Interviewer: How does a small protein grip a site that combines an exposed strand edge, greasy side chains and scattered charges? That is the problem posed by 4-hydroxybenzoyl-CoA thioesterase from Alphaproteobacteria.

The target sequence is: MANLVYRRQFTVEWGHCDPAGIVFNSRFFEFFDWSAWRLFETALNVRPSELASVFGIVGIPLVDAKARFLKPAKFNDVADIASEVSEFRRSSFEVAHRISIGGELAVEGSETRVWAGRDPDDPAKMKGVPIPAAVIARFRAAA

The starting minibinder, 63 residues long, is: MDYLLYFYDVDPDGKKTFLGIIRAARFKDADEEYLKYTAEEGNDLEIRVTDEEFLDEKEEDKR

Modelled complex:
Amino acid sequence: MANLVYRRQFTVEWGHCDPAGIVFNSRFFEFFDWSAWRLFETALNVRPSELASVFGIVGIPLVDAKARFLKPAKFNDVADIASEVSEFRRSSFEVAHRISIGGELAVEGSETRVWAGRDPDDPAKMKGVPIPAAVIARFRAAA
Amino acid sequence: MDYLLYFYDVDPDGKKTFLGIIRAARFKDADEEYLKYTAEEGNDLEIRVTDEEFLDEKEEDKR
């Protein structure tokens, strides 16, 4: 059984870059977030604004992430990003990301997100709730 | 809501050396700050990001 992989090509823009035309490393976490949401929309067939109401949760907040920067990316580089959910736990999941330039891996990273409902003891807070098996299956449907 | 960005130098053997930490509300707010922390030649830069609000929730989920 294979994971669903979201793939996208994008061009590095001036707004991503320092004055030398090299992408700020912190900006890659924005690329991860953007790609992760496209993966979620693809797997779950909902817009981001509908996710909470369709599944009875309040959100899927990012709680942890990391990235290894192997090669710099430059203005006008054409980057390929591939994103997939690599692991499901009871109420959290990991999204793995790989960004390649010219067929060569430039950045690899991961995000930890929580399937979050409202905390019954404090409605201003979120709390992880079990990820439905039907949701998990949507990320395993494609090969 | 703020992110904490932890910067590490990673040598070819996988040994990590902590370089520093930045607090930012958005990833782009850390653009210039990341320039302070670079890996030595031959090593890789690693950045870890945490959201302080959800640290305890992540730990519970491990069990």
């Amino acid at each position: 059984m294979a994971n669903l992989v979201y793939r996208r090509q994008f061009t590095v823009e001036w707004g991503h870059c320092d004055p030398a035309g090299i992408v700020f490393n912190s900006r890659f976490f924005e690329f991860f977030d953007w790609s992760a949401w496209r993966l979620f929309e693809t797997a779950l067939n909902v817009r981001p604004s509908e996710l909470a109401s369709v599944f009875g949760i309040v959100g899927i907040p990012l709680v942890d992430a990391k990235a290894r920067f192997l090669k710099p990316a430059k203005f006008n580089d054409v980057a390929d990003i591939a994103s997939e959910v690599s692991e499901f736990r009871r109420s959290s999941f990991e999204v793995a990301h790989r960004i390649s330039i010219g067929g060569e891996l430039a950045v690899e990273g991961s995000e930890t997100r929580v399937w979050a409902g409202r905390d019954p003891d404090d409605p201003a807070k979120m709390k992880g709730v079990p990820i439905p098996a039907a949701v998990i299956a949507r990320f395993r449907a494609a090969a | 809501m703020d992110y904490l960005l932890y910067f590490y130098d990673v040598d070819p053997d996988g040994k990590k050396t902590f370089l520093g930490i930045i607090r930012a509300a958005r990833f782009k707010d850390a653009d210039e700050e990341y320039l302070k922390y670079t890996a030595e030649e031959g090593n890789d830069l690693e950045i870890r990001v945490t959201d302080e609000e959800f640290l305890d929730e992540k730990e519970e989920d491990k069990r």

Designer: The binder pairs its third strand with that edge, with a helix making contacts on either flank. Every structure here is predicted, and every outcome is inferred from those structures, with nothing measured.

Interviewer: What does Val49 to Arg do, in the binder's third strand?

Designer: It is predicted to be damaging. Valine rests against target Phe29 and pairs its backbone with target Ala65. With arginine, the binder has no reliable placement, perhaps because a long, charged side chain suits that nonpolar spot poorly.

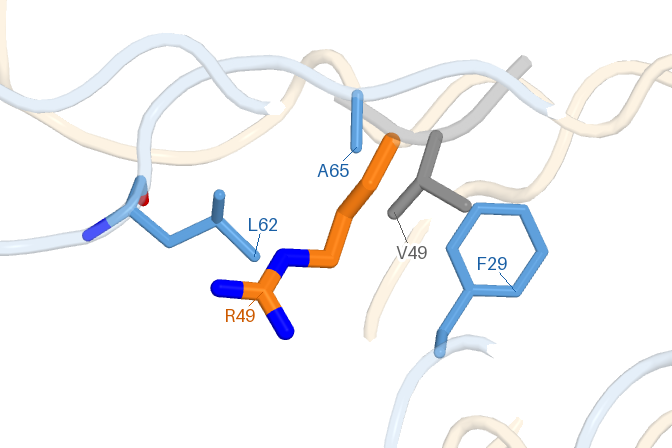
Val49 to Arg on the earlier pose, with the old side chain gray, the new one orange, and target Phe29, Leu62 and Ala65 blue. The close-ups each come from a single predicted structure, whose polar contacts are dashed; the text follows the consensus of the predictions, so the two can differ.

Interviewer: And Tyr34 to Leu, in the first helix, with Ile47 to Phe, in the third strand?

Designer: That variant is less likely to bind, by the model. Tyr34 touches target Asn25, while Ile47 lies against target Phe29 and Phe69. After the mutations the pose is uncertain. A ring at 47 may crowd those aromatics, but either change could be responsible.

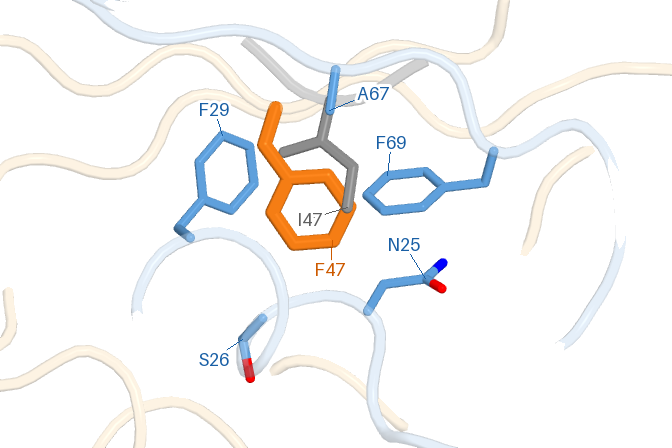
Ile47 to Phe beside target Phe29, Ala67 and Phe69.

Interviewer: What about Val49 to Leu with Glu57 to Phe, in the second helix?

Designer: The pair is predicted to be damaging, and no convincing complex forms. Leucine may suit the strand less than valine does, while phenylalanine cannot reproduce glutamate's hydrogen bond to the backbone of target Gly128. Their effects can't be separated.

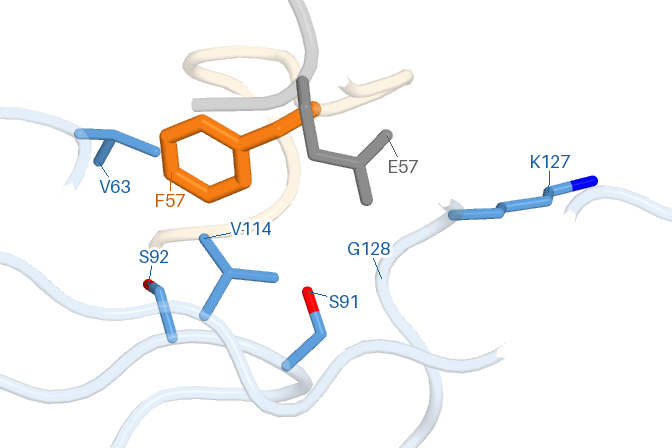
Glu57 to Phe near target Val114, Lys127 and Gly128.

Interviewer: How does Leu45 to Ala fare, in the third strand?

Designer: Binding becomes less likely, by the model. Leucine meets target Phe69 through both backbone and side chain. Alanine leaves the docking unresolved, suggesting that a methyl group covers too little of that ring.

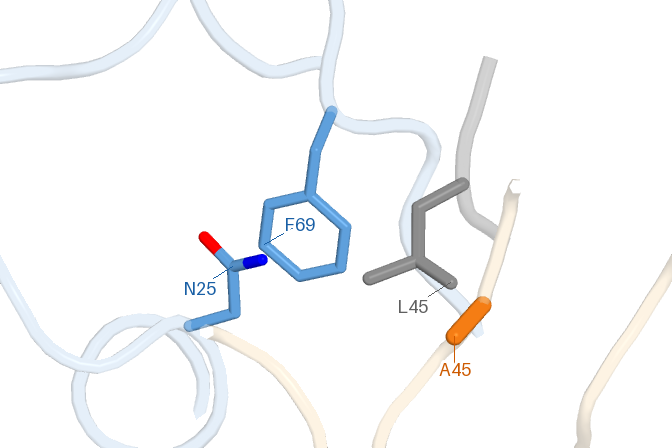
Leu45 to Ala on the earlier pose, with target Asn25 and Phe69.

Interviewer: And Lys28 to Tyr, in the first helix, with Arg48 to Pro, in the third strand?

Designer: Together they are predicted to be damaging, so the start remains the best design so far. Lys28 only grazes the target, whereas Arg48 forms a salt bridge with target Asp64. The variant has no dependable pose. Proline removes that charge and could distort the strand, though tyrosine may contribute.

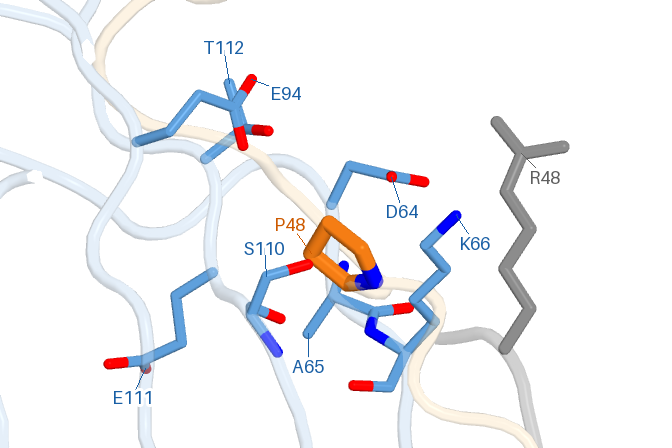
Arg48 to Pro on the earlier pose, near target Asp64, Ala65 and Lys66.

Interviewer: What happens with Asp51 to Pro, further along that strand?

Designer: It is predicted to be advantageous and is carried forward. Proline still touches target Val63, although aspartate's backbone hydrogen bond to it goes. Elsewhere some contacts lapse, while binder Tyr34 and Ile47 gain interactions with target Asn25. Removing a charge beside nonpolar Val63 may outweigh the losses.

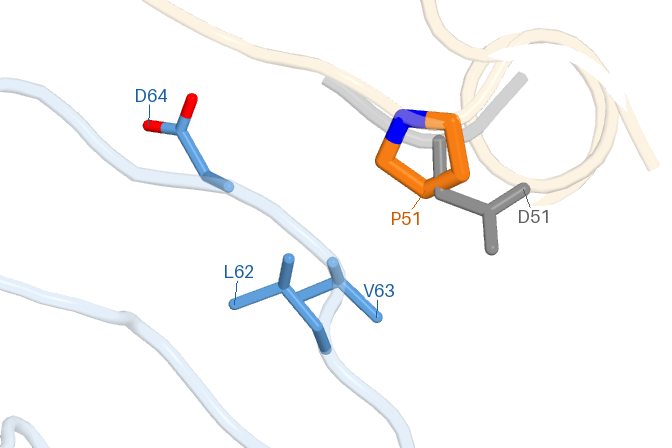
Asp51 to Pro beside target Leu62, Val63 and Asp64.

Interviewer: And Glu46 to Asp, on the same strand?

Designer: By the model, this is less likely to bind than the best design so far. Aspartate keeps the salt bridge to target Arg68, but binder Asp44 loses its own, and binder Val10 loses touch with that arginine. The shorter reach may disturb the whole cluster.

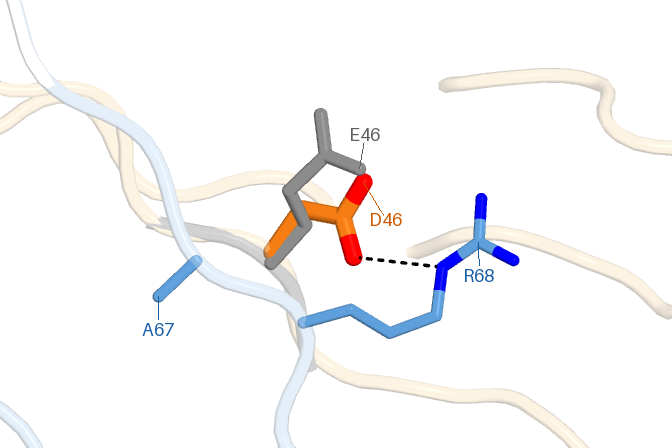
Glu46 to Asp with target Ala67 and Arg68.

Interviewer: What of Ile47 to Tyr with Lys58 to Val, in the second helix?

Designer: That round is predicted to be severely damaging, with no trustworthy pose. Lys58 has no consistent partner at this stage, while Ile47 touches target Asn25, Phe29 and Phe69. Crowding at 47 is again plausible, but unproven.

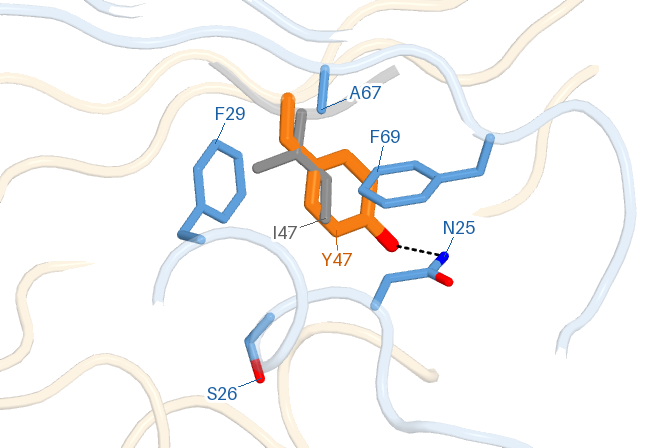
Ile47 to Tyr among target Asn25, Phe29 and Phe69.

Interviewer: And Lys28 to Asn with Leu45 to Tyr?

Designer: The result is far less likely to bind, by the model. Position 28 stays against target Arg27 but loses its backbone hydrogen bond to target Glu30. Tyrosine keeps leucine's contacts with target Asn25 and Phe69. These modest differences don't explain so large a drop.

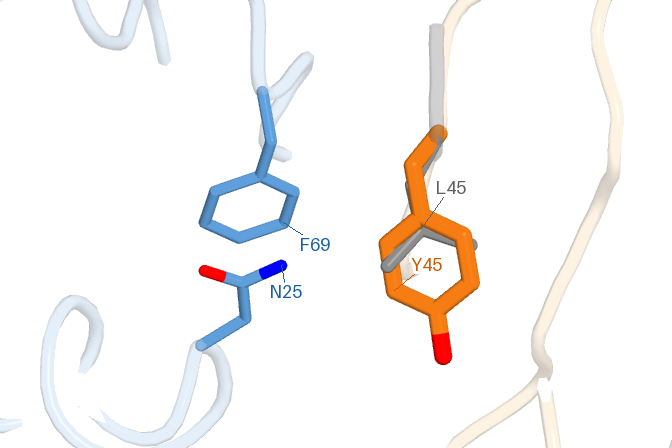
Leu45 to Tyr beside target Asn25 and Phe69.

Interviewer: What does Asp44 to Ile do, early in the third strand?

Designer: It makes binding more likely, by the model, and is kept. Isoleucine gives up a salt bridge with target Arg68 but lies against both that residue and target Leu70. Nonpolar contact and a branched side chain that favors strands may be worth more here than the charge.

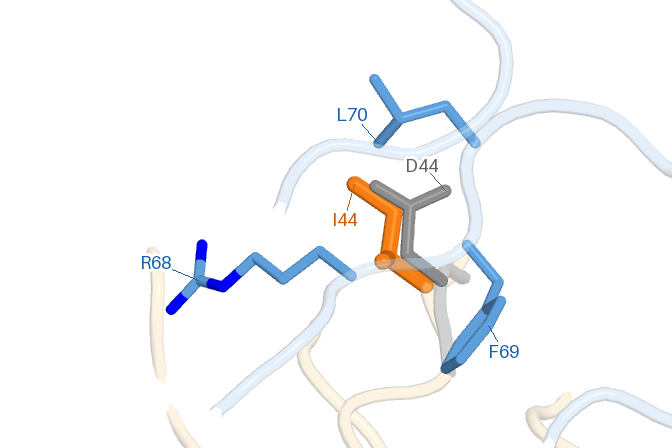
Asp44 to Ile near target Arg68, Phe69 and Leu70.

Interviewer: And Leu45 to Phe?

Designer: This mutation is predicted to be damaging. Contacts with target Asn25 and Phe69 persist, but distant binder Asp61 loses hydrogen bonds to target Ser91 and Ser92. The larger ring might nudge the binder out of line.

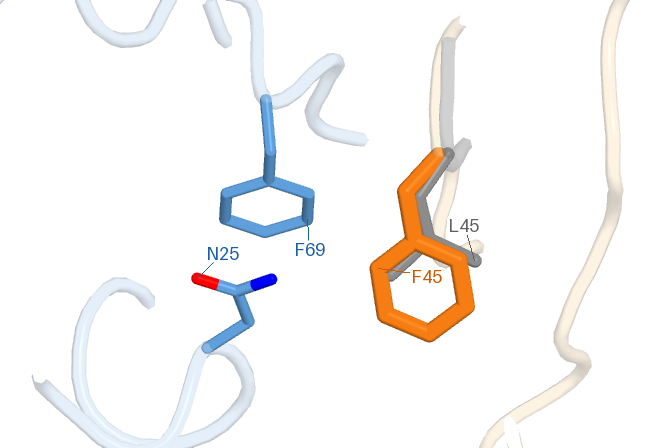
Leu45 to Phe with target Asn25 and Phe69.

Interviewer: How about Phe27 to Tyr, in the first helix?

Designer: It is predicted to be tolerated, with no clear gain, so phenylalanine stays. Both residues lie against target Phe29 and Glu30 and keep a backbone hydrogen bond to target Ser26. The hydroxyl appears to add little.

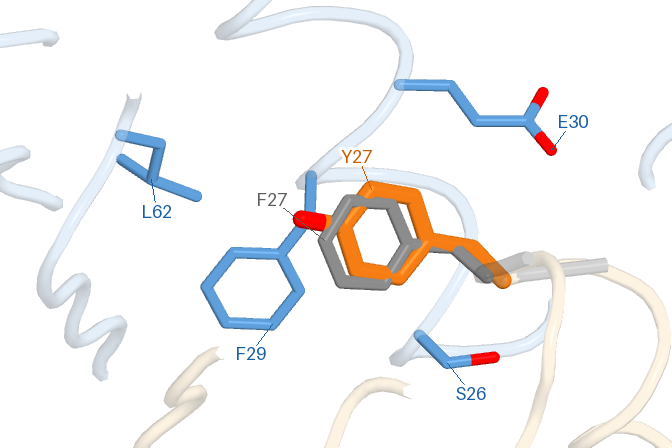
Phe27 to Tyr near target Ser26, Phe29 and Glu30.

Interviewer: And Pro51 to Ala with Asp61 to Ile, in the second helix?

Designer: The combination is predicted to be advantageous, and both are retained. Alanine restores the backbone hydrogen bond to target Val63 without bringing back a charge. Isoleucine trades aspartate's side-chain bonds to target Ser91 and Ser92 for contact with that same valine. Either could account for the gain.

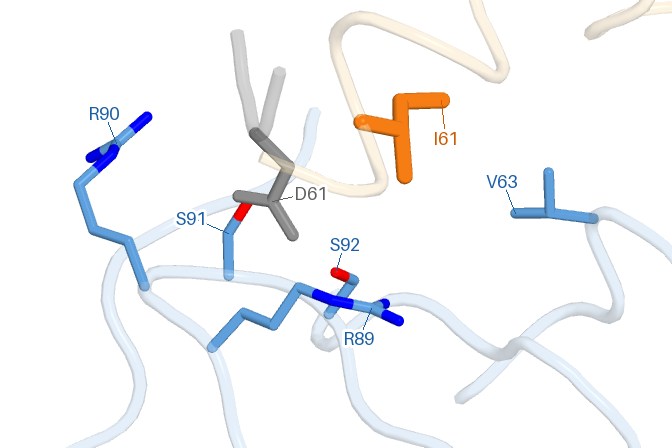
Asp61 to Ile near target Val63, Ser91 and Ser92.

Interviewer: What follows from Asp31 to Met, in the first helix?

Designer: The design becomes much less likely to bind, by the model. Aspartate touches target Phe24 and forms a salt bridge with target Arg27. Methionine instead meets target Ser26 and Phe29, and the binder shifts. The charge pair probably helps position this helix.

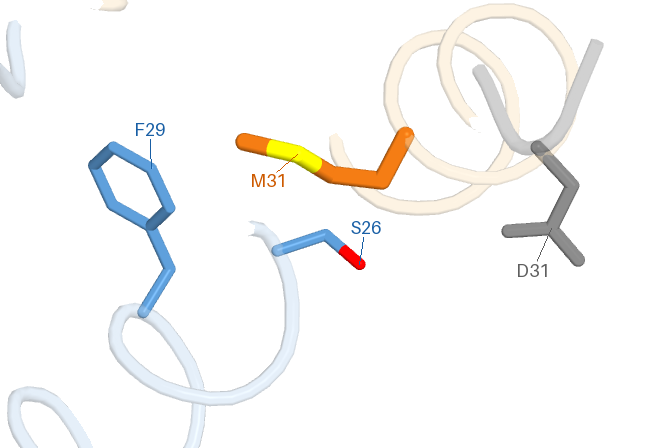
Asp31 to Met, with the old binder laid onto the new pose, beside target Ser26 and Phe29.

Interviewer: And Phe27 to Asn?

Designer: It is predicted to be highly damaging. The ring against target Phe29 and Glu30 is gone, and the binder finds no clear position. Since tyrosine is tolerated, a broad aromatic surface seems to matter here.

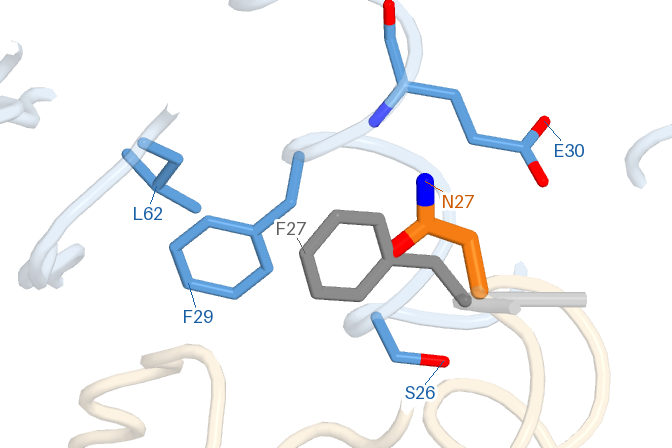
Phe27 to Asn on the earlier pose, with target Ser26, Phe29 and Glu30.

Interviewer: What about Tyr34 to Ser?

Designer: This variant is more likely to bind, by the model, and becomes the best design so far. Tyrosine lies against target Asp18, Pro19 and Phe24, while serine only brushes target Phe24 and Ser26. Binder Leu35 now reaches target Asp18 and Phe24, so removing bulk may let its neighbor settle in.

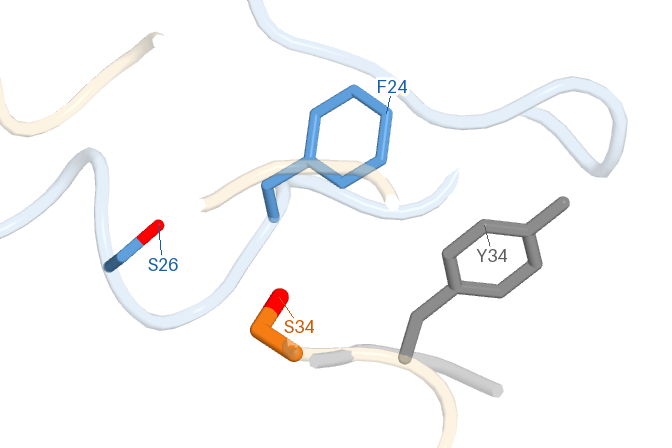
Tyr34 to Ser, with the old binder laid onto the new pose, near target Phe24 and Ser26.

Interviewer: And Leu45 to Val with Arg48 to Met?

Designer: They are predicted to be advantageous together, and both stay. Valine loses target Asn25 but keeps backbone and side-chain contact with target Phe69. Arg48, by now without its salt bridge, sits near the like charge of target Lys66, which methionine hardly contacts. Reduced repulsion or valine's preference for strands could explain the gain.

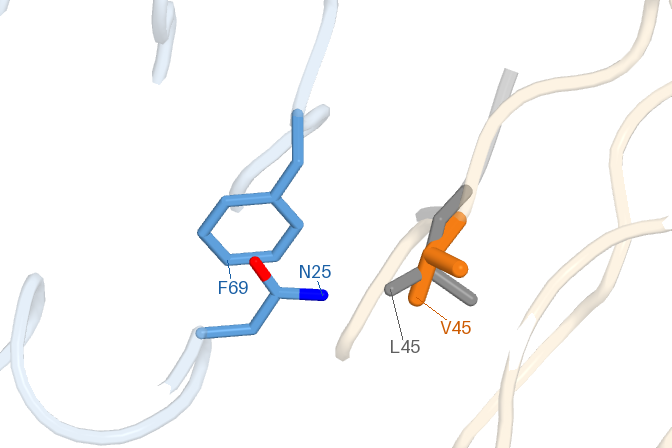
Leu45 to Val beside target Asn25 and Phe69.

Interviewer: How does Glu46 to Val fare?

Designer: Binding is far less likely, by the model. Glutamate lies along target Arg68 and forms a salt bridge with it, whereas valine scarcely reaches it. With binder position 44 now nonpolar, that remaining charge pair may be especially valuable.

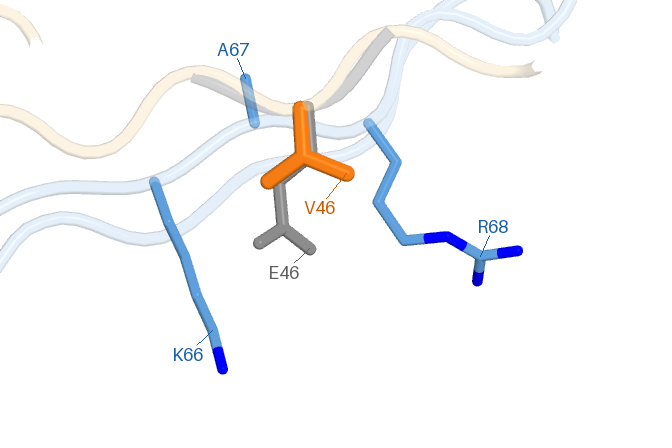
Glu46 to Val near target Lys66, Ala67 and Arg68.

Interviewer: Which design comes out best overall?

Designer: The one carrying Ser34, Ile44, Val45, Met48, Ala51 and Ile61. It has a confidently predicted interface and is far more likely to bind than the start, by the model.

Its sequence is: MDYLLYFYDVDPDGKKTFLGIIRAARFKDADEESLKYTAEEGNIVEIMVTAEEFLDEKEEIKR

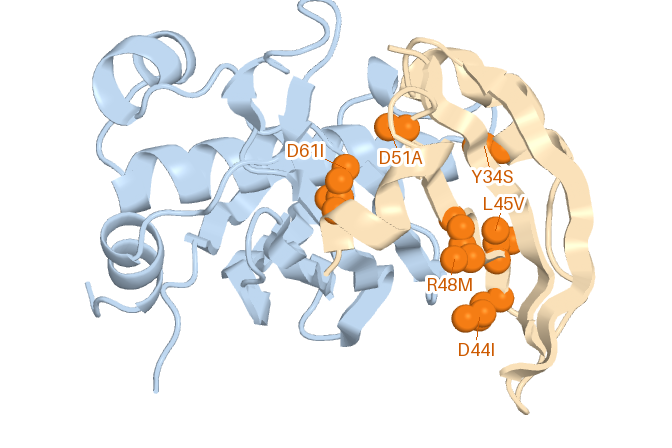
The final complex, with the target pale blue, the binder pale orange, and side chains that differ from the start as orange spheres.

Interviewer: So what does this target want from a binder?

Designer: The predictions favor a strand whose positions 45, 47, 49 and 51 pair with the backbones of target Phe69, Ala67, Ala65 and Val63. Its side chains are best kept nonpolar and modest in size: isoleucine at 44 and 47, valine or leucine at 45, valine at 49, and something small and uncharged at 51. Around it, they favor an aromatic ring at 27 against target Phe29, and two acids, Asp31 and Glu46, facing target Arg27 and Arg68. Serine suits 34, and hydrogen-bonds to target Ser26 in the final complex. A neutral 48 and a nonpolar 61 have support only from paired mutations.

The predictions disfavor replacing either acid with a nonpolar residue, shortening Glu46, losing the ring at 27, arginine at 49, and alanine or an aromatic at 45. Rings at 47 and proline at 48 also look risky, though each appears only alongside another mutation.